Target: phage gp6-like head-tail connector protein.

Target sequence: MDSEKSLIKATKLMDELHIDYSPEEETTIDNLITTAKALVDEAIDDMDNVNLPEDPLYISAIKALATQMYYDRTLSAGKAPAVKLLIAHLQIKYGGKHGT

Starting minibinder sequence: SPLAFPPGQKLTEKQRIAVEAETSKVIYEILGLIKDLFDLVGKGAVTRKEKQEYLSEIESKLAIMKKLAATTDNPINLLLIMVIEAMINELKNS

A model of the two together, with the target as the first chain:
């Protein structure tokens, strides 16, 4: 079961960011959420941990990285320092894929 | 953004730059405290009272950050607030 769809709704993130709704923006942000999840997942070793999909830190990391990519598609200055700190803590909780 | 050019009140370019610089300073202070507290909690090197003192300082600075962020229309500040609040909640539950 793909639980990422039930945890992060593009329309809810748009509301949090004060982005006016359109089907095109919803599709864009949904794609960015998917990409952000893949990038966060690359940093985590224990992806099968049953607690990970519901962890507020994991959800926040995905939402924050998707938000950053919405405003800077290529992450031209790298991940924001707060996002890096949050991912580092997730690696402590769930194991880190160093050097991957 | 309404904050850049609201009716009757506008930040000058110099004021906007100063507000963004102060916001950035407060953000790094918050992140430093959060990092230190994560490290101390992880090592079991903090009492419950000390943890609450850290959290109180972090929340005080977050309130300052929110006031500063409200004077500019910088969407990255909304992202940073979300991340900081998630980390505070994690620390409260640890």
């Amino acid at each position: 079961m793909d639980s990422e769809k039930s945890l992060i709704k593009a329309t809810k993130l748009m509301d949090e960011l004060h982005i006016d709704y359109s089907p095109e923006e919803e599709t864009t942000i949904d794609n960015l959420i998917t990409t952000a999840k893949a990038l966060v997942d690359e940093a985590i070793d224990d992806m099968d941990n049953v607690n990970l999909p519901e962890d507020p830190l994991y959800i926040s990391a995905i939402k924050a990285l998707a938000t950053q990519m919405y405003y800077d598609r290529t992450l031209s200055a790298g991940k924001a320092p707060a996002v890096k700190l949050l991912i580092a803590h997730l690696q402590i909780k769930y194991g880190g894929k160093h050097g991957t | 953004s309404p904050l850049a050019f609201p009716p009757g009140q506008k930040l000058t370019e110099k004021q906007r730059i100063a507000v963004e610089a102060e916001t950035s300073k407060v953000i790094y202070e918050i992140l430093g405290l959060i990092k230190d507290l994560f490290d101390l909690v992880g090592k079991g090197a903090v009492t419950r009272k000390e943890k609450q003192e850290y959290l109180s300082e972090i929340e005080s600075k977050l309130a300052i950050m929110k006031k500063l962020a409200a004077t500019t229309d910088n969407p990255i500040n909304l992202l940073l607030i979300m991340v900081i609040e998630a980390m505070i909640n994690e620390l409260k539950n640890s």

Every structure described here, and every gain, loss or lack of change, was computed rather than measured.

## Variant 1: L80N

L80N, in the binder's third helix, gave a far better predicted binder than the starting design and became the baseline. The leucine had only grazed target A80 and A82, and the asparagine did the same, so the contacts did not explain the gain. A small polar side chain may suit this spot better than a hydrophobic one.

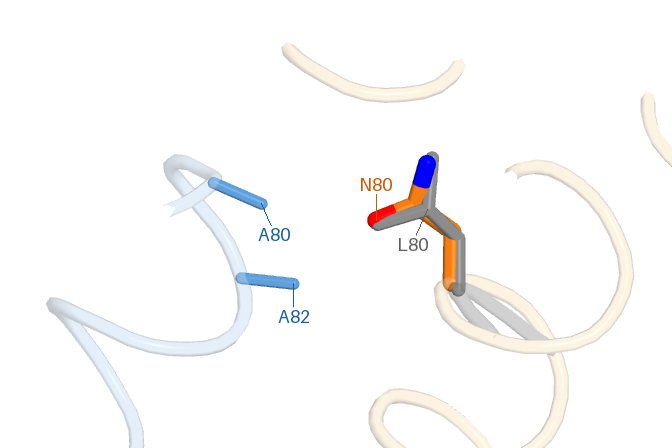
L80N beside target A80 and A82, with the old side chain in gray, the new one in orange and target residues in blue. These views use one predicted model apiece and draw its polar contacts as dashes; the text counts only contacts that most of the models share.

## Variant 2: L3S

L3S left computed binding about where it was, and the baseline kept its leucine. Position 3 lay in a loop near the binder's N terminus, where neither side chain made a lasting contact with the target, which probably explains the indifference.

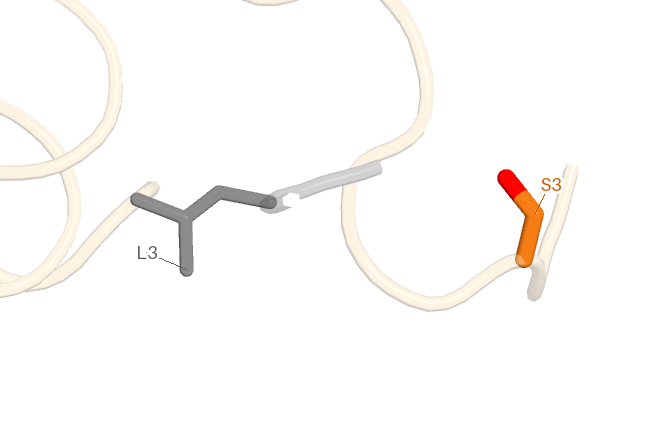
L3S, with the old binder overlaid on the new pose and no target residue near enough to draw.

## Variant 3: L31E

With L31E, in the binder's first helix, computed binding went down sharply, and the replacement was dropped. Leucine had rested against target P81, A82 and L85. Glutamate kept only A82, adding a hydrogen bond to its backbone, while binder Y28 lost target P81 and binder M82 lost target A64. The hydrogen bond apparently could not make up for placing a charge on a nonpolar patch and giving up the leucine's fit.

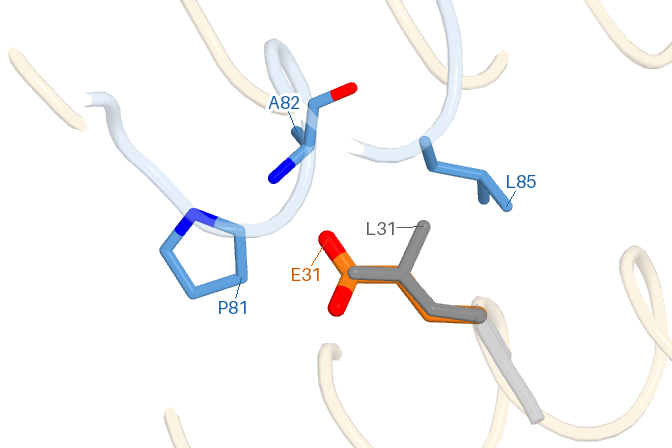
L31E with target P81, A82 and L85.

## Variant 4: K35T

K35T scored below the baseline and was not kept. One turn along the first helix from binder L31, the lysine had lain against target L85, which threonine hardly reached. Lysine's long hydrocarbon stem probably served as a packing surface, and the short, branched threonine is also less comfortable in a helix.

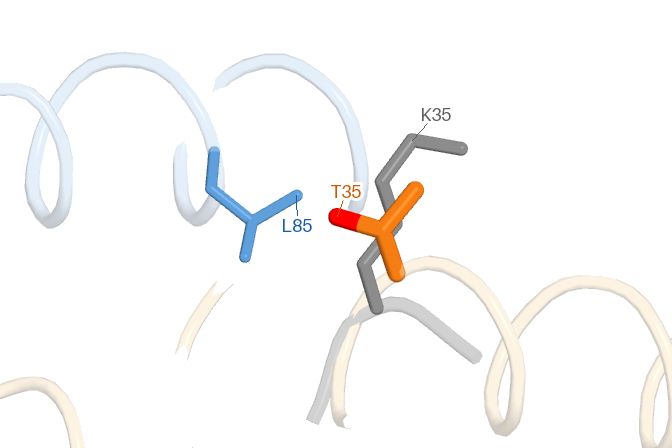
K35T next to target L85.

## Variant 5: E90I

E90I, in the binder's third helix, was predicted to destabilize the complex greatly, so glutamate stayed. It had packed against target L57 and formed a salt bridge with target K93, despite sitting near the like charge of target D55. Isoleucine touched target P56 and L57 but could not pair with the lysine. The salt bridge seems to have been worth more than added nonpolar contact and relief from repulsion together.

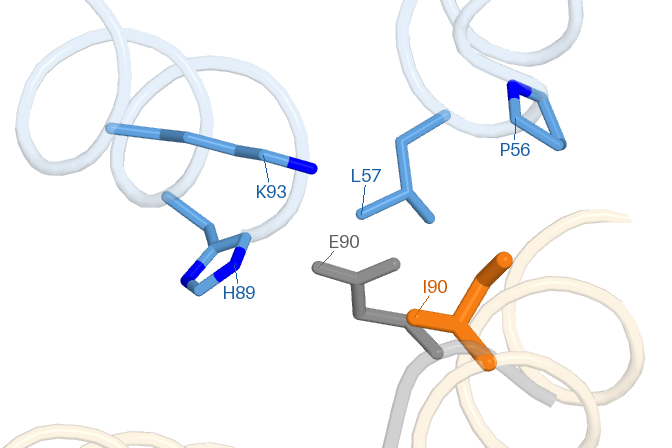
E90I among target P56, L57, H89 and K93.

## Variant 6: L31Q

L31Q made a much poorer predicted binder and was set aside. Where leucine had covered target P81, A82 and L85, glutamine only brushed A82. The loss spread along the binder's first helix, as Y28 came off target P81, and I34 and K35 came off target L85. Since glutamine is neutral, charge alone was unlikely to explain the earlier L31E result.

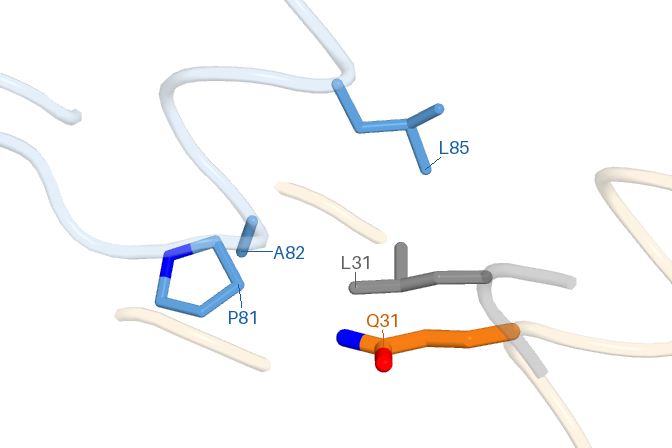
L31Q facing target P81, A82 and L85.

## Variant 7: V83A

V83A, in the binder's third helix, was predicted to stabilize the complex and joined L80N in the baseline. Valine had contacted target A82 and L86, whereas alanine retained only A82, so extra packing did not account for the gain. The smaller residue may have let the helix settle more easily against the target, and alanine also favors helical structure more than valine does.

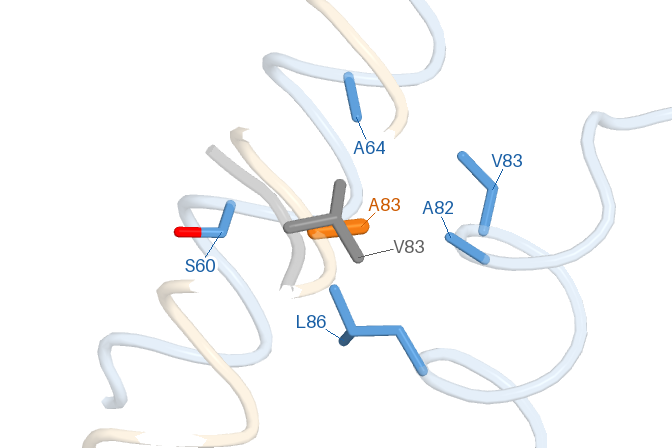
Binder V83A with target S60, A64, A82, V83 and L86.

## Variant 8: P75F

Computed binding went down with P75F, and the baseline was unchanged. Proline and phenylalanine both met target Y71 from the early part of the binder's third helix. Elsewhere, binder N80 gained a hydrogen bond to the backbone of target A82, and binder A83 picked up target V83 and L86. These additions left the decline unexplained, though the large ring may have fitted less well than the compact proline.

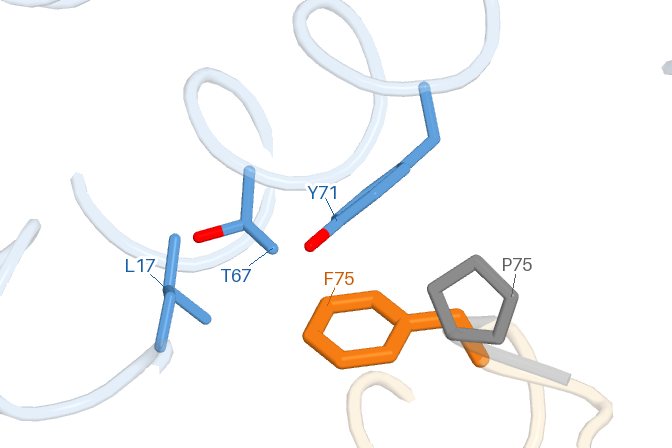
P75F near target L17, T67 and Y71.

## Variant 9: P75I

P75I was a poorer predicted binder than the baseline, and proline was retained. Isoleucine reached target T67 as well as Y71, and binder N80 and A83 made the same new contacts as with P75F. With both an aromatic and an aliphatic replacement falling short despite added contacts, proline's value may lie in its small size or in how it constrains the backbone.

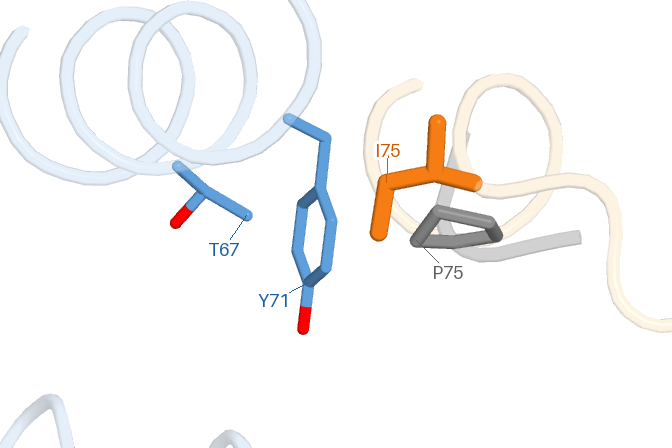
P75I alongside target T67 and Y71.

## Variant 10: E90W

E90W scored far below the baseline and was discarded. Tryptophan preserved the packing against target L57 but gave up the salt bridge to target K93. Binder L79 also lost target A64, while binder N80 gained a hydrogen bond to the backbone of target A82. Taken with E90I, this suggested that hydrophobic bulk was no substitute for the charge pair.

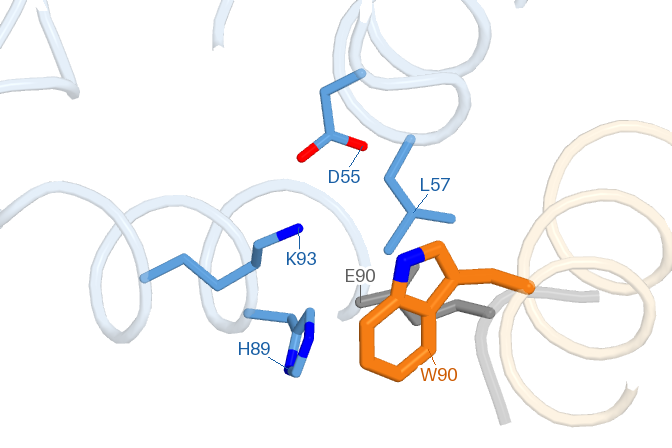
E90W with target D55, L57, H89 and K93.

## Variant 11: F38M

F38M, in the binder's first helix, was predicted to destabilize the complex and was not carried forward. Phenylalanine had leaned on target H89. Methionine touched both H89 and L85 of the target, and binder L78 gained a contact with target L17, so no lost partner explained the result. A flat, rigid ring may pair with the histidine better than a flexible chain does.

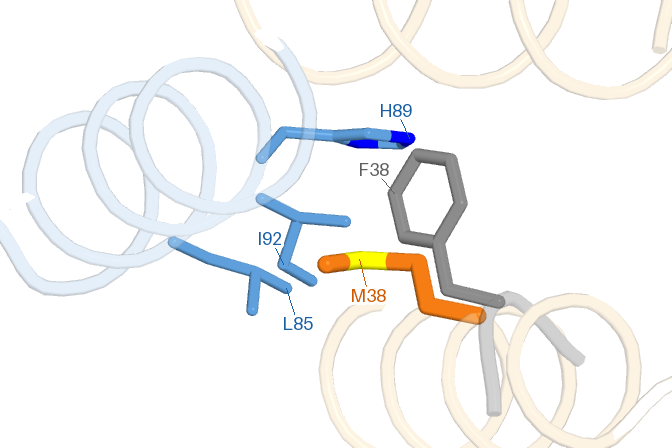
F38M beside target L85, H89 and I92.

## Variant 12: M82N

M82N lowered computed binding, so methionine remained in the binder's third helix. It had stretched across target K63 and A64, whereas asparagine left both and only skimmed target S60. Binder A83 gained a contact with target L86, which did not compensate. The shorter, polar side chain probably lacked the reach and nonpolar surface for this part of the target helix.

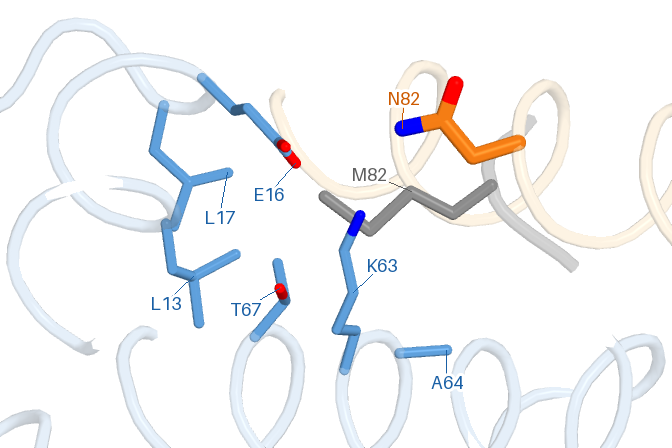
M82N with target L13, E16, L17, K63, A64 and T67.

## Variant 13: L31M

The L31M variant was a far poorer predicted binder, and the baseline stood. Methionine contacted target P81, A82 and L85 just as leucine had, so the contacts gave no reason for so large a drop. Hydrophobicity alone appeared insufficient here, and leucine's branched shape and lower flexibility may matter.

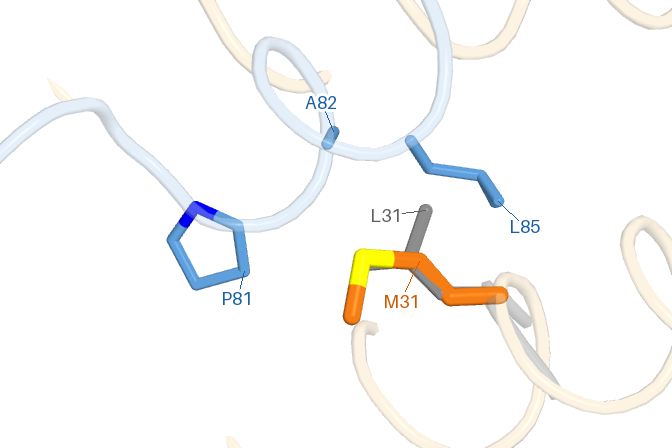
L31M against target P81, A82 and L85.

## Variant 14: L31F

L31F sent computed binding steeply down and was not adopted. The ring still met target P81, A82 and L85, but contacts on the binder's third helix shifted: M82 lost target A64, and A83 exchanged target A82 for L86. The added bulk may have disturbed how the two binder helices sat on the target. Charged, neutral polar, flexible and aromatic replacements had all fared badly, pointing to a close steric match for leucine.

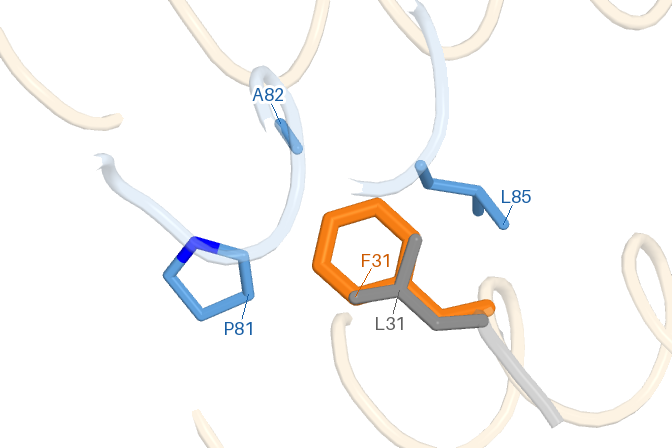
L31F with target P81, A82 and L85.

## Variant 15: L79V

L79V, in the binder's third helix, scored above the baseline and was carried forward with L80N and V83A. Valine kept leucine's contacts with target A64, T67 and Q68 and added target A80. Binder I76 now reached target Q68 and A80, and binder N80 formed a hydrogen bond to the backbone of target A82. A shorter side chain plausibly allowed this stretch of helix to approach more closely.

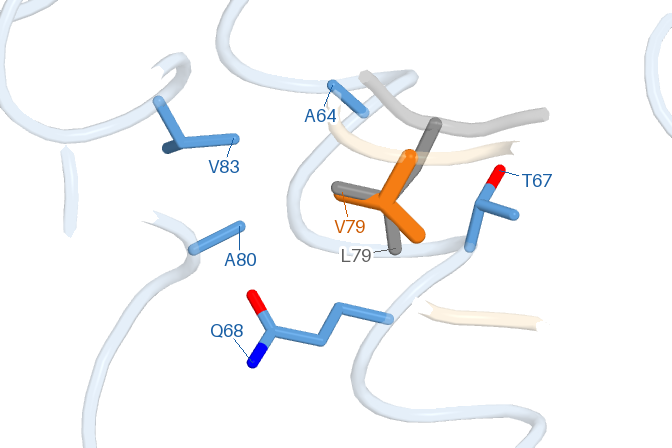
L79V among target A64, T67, Q68, A80 and V83.

## Variant 16: N80F

N80F was predicted to destabilize the complex, and asparagine stayed. In this baseline it both touched target A82 and hydrogen-bonded to that residue's backbone. Phenylalanine spread over target A80, P81 and A82 but could not make the bond. Binder I76 lost target A80 and binder I84 lost target A82, although binder E90 gained target H89. As in the comparison with leucine, the site appeared to prefer a small polar group to a larger hydrophobic one.

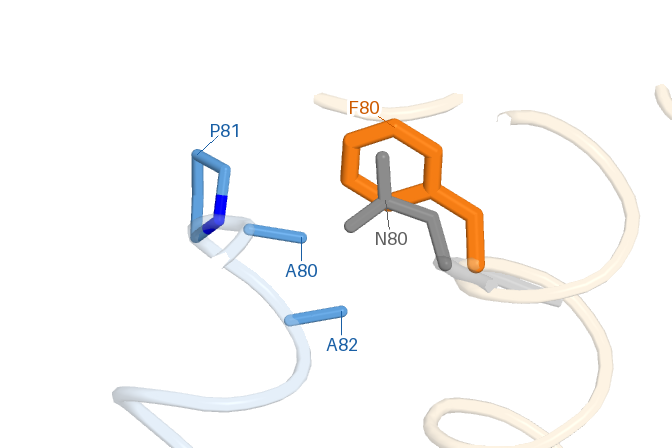
Binder N80F next to target A80, P81 and A82.

## Variant 17: Y28K

Y28K scored about level with the baseline, which kept its tyrosine. The ring, on the binder's first helix, had rested on target P81, while lysine found no consistent partner. That ring contact therefore seemed to contribute little to predicted binding.

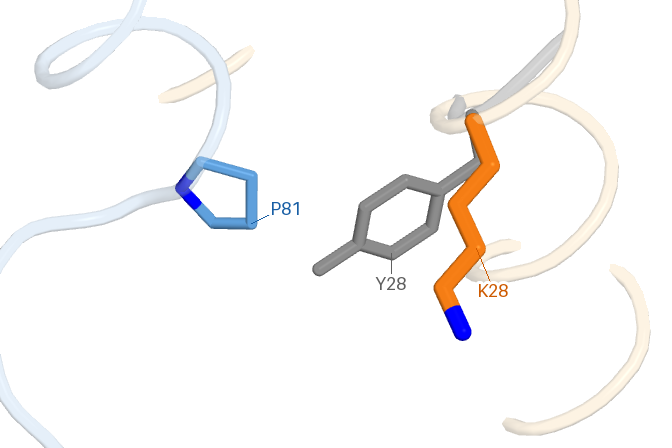
Y28K near target P81.

## Variant 18: V79T

V79T made no appreciable difference to computed binding, and valine was retained. Threonine still packed against target A64, Q68 and A80 and added a hydrogen bond to the backbone of Q68. It no longer touched target T67, which binder L78 picked up. Valine and threonine have nearly the same shape, so compactness seemed to matter more here than a wholly nonpolar surface.

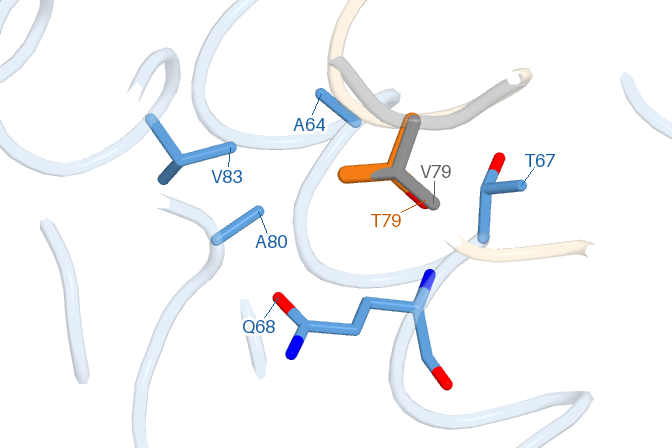
V79T with target A64, T67, Q68, A80 and V83.

## The final design

The best design overall was variant 15, combining L79V, L80N and V83A, all in the binder's third helix. It was a far better predicted binder than the starting design, and its interface was modelled with confidence.

Final sequence: SPLAFPPGQKLTEKQRIAVEAETSKVIYEILGLIKDLFDLVGKGAVTRKEKQEYLSEIESKLAIMKKLAATTDNPINLVNIMAIEAMINELKNS

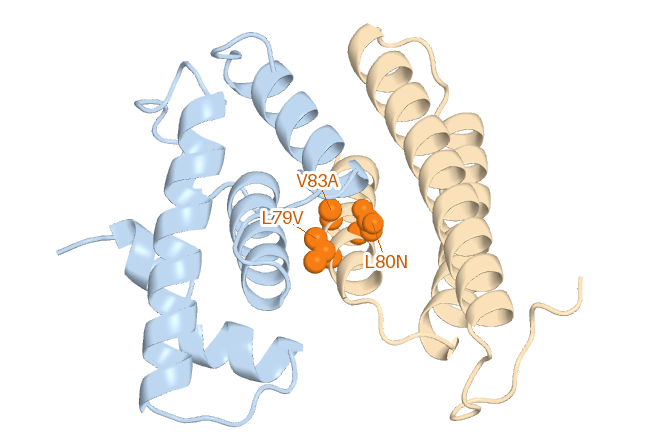
The whole final complex, with the target in pale blue, the binder in pale orange and the side chains changed by L79V, L80N and V83A as orange spheres.

## What this target wants from a binder

On the binder's first helix, the predictions favored nonpolar packing along target P81, A82, L85 and H89. Leucine at 31 was central, far ahead of every alternative tried. A long side chain at 35, joining binder I34 against target L85, and an aromatic ring at 38 against target H89 were preferred, each on the evidence of one replacement. Binder position 28 tolerated lysine, and loop position 3 tolerated serine.

On the third helix, the predictions favored small residues facing the region around target A64, A80 and A82: valine or threonine at 79, alanine at 83, and at 80 an asparagine able to hydrogen-bond to the target backbone. Around them, they preferred proline at 75 against target Y71, a long nonpolar methionine at 82 across target K63 and A64, and glutamate at 90 paired with target K93. Binder I76, I84 and M87 added nonpolar contacts but were never varied.

The changes to avoid, by these predictions, were above all replacing binder L31 or trading the salt bridge at 90 for a hydrophobic residue, followed by larger hydrophobic side chains at 75, 79, 80 or 83 and short polar ones at 35 or 82. Several variants gained contacts and still scored lower, so side-chain fit appeared to be a better guide than contact alone.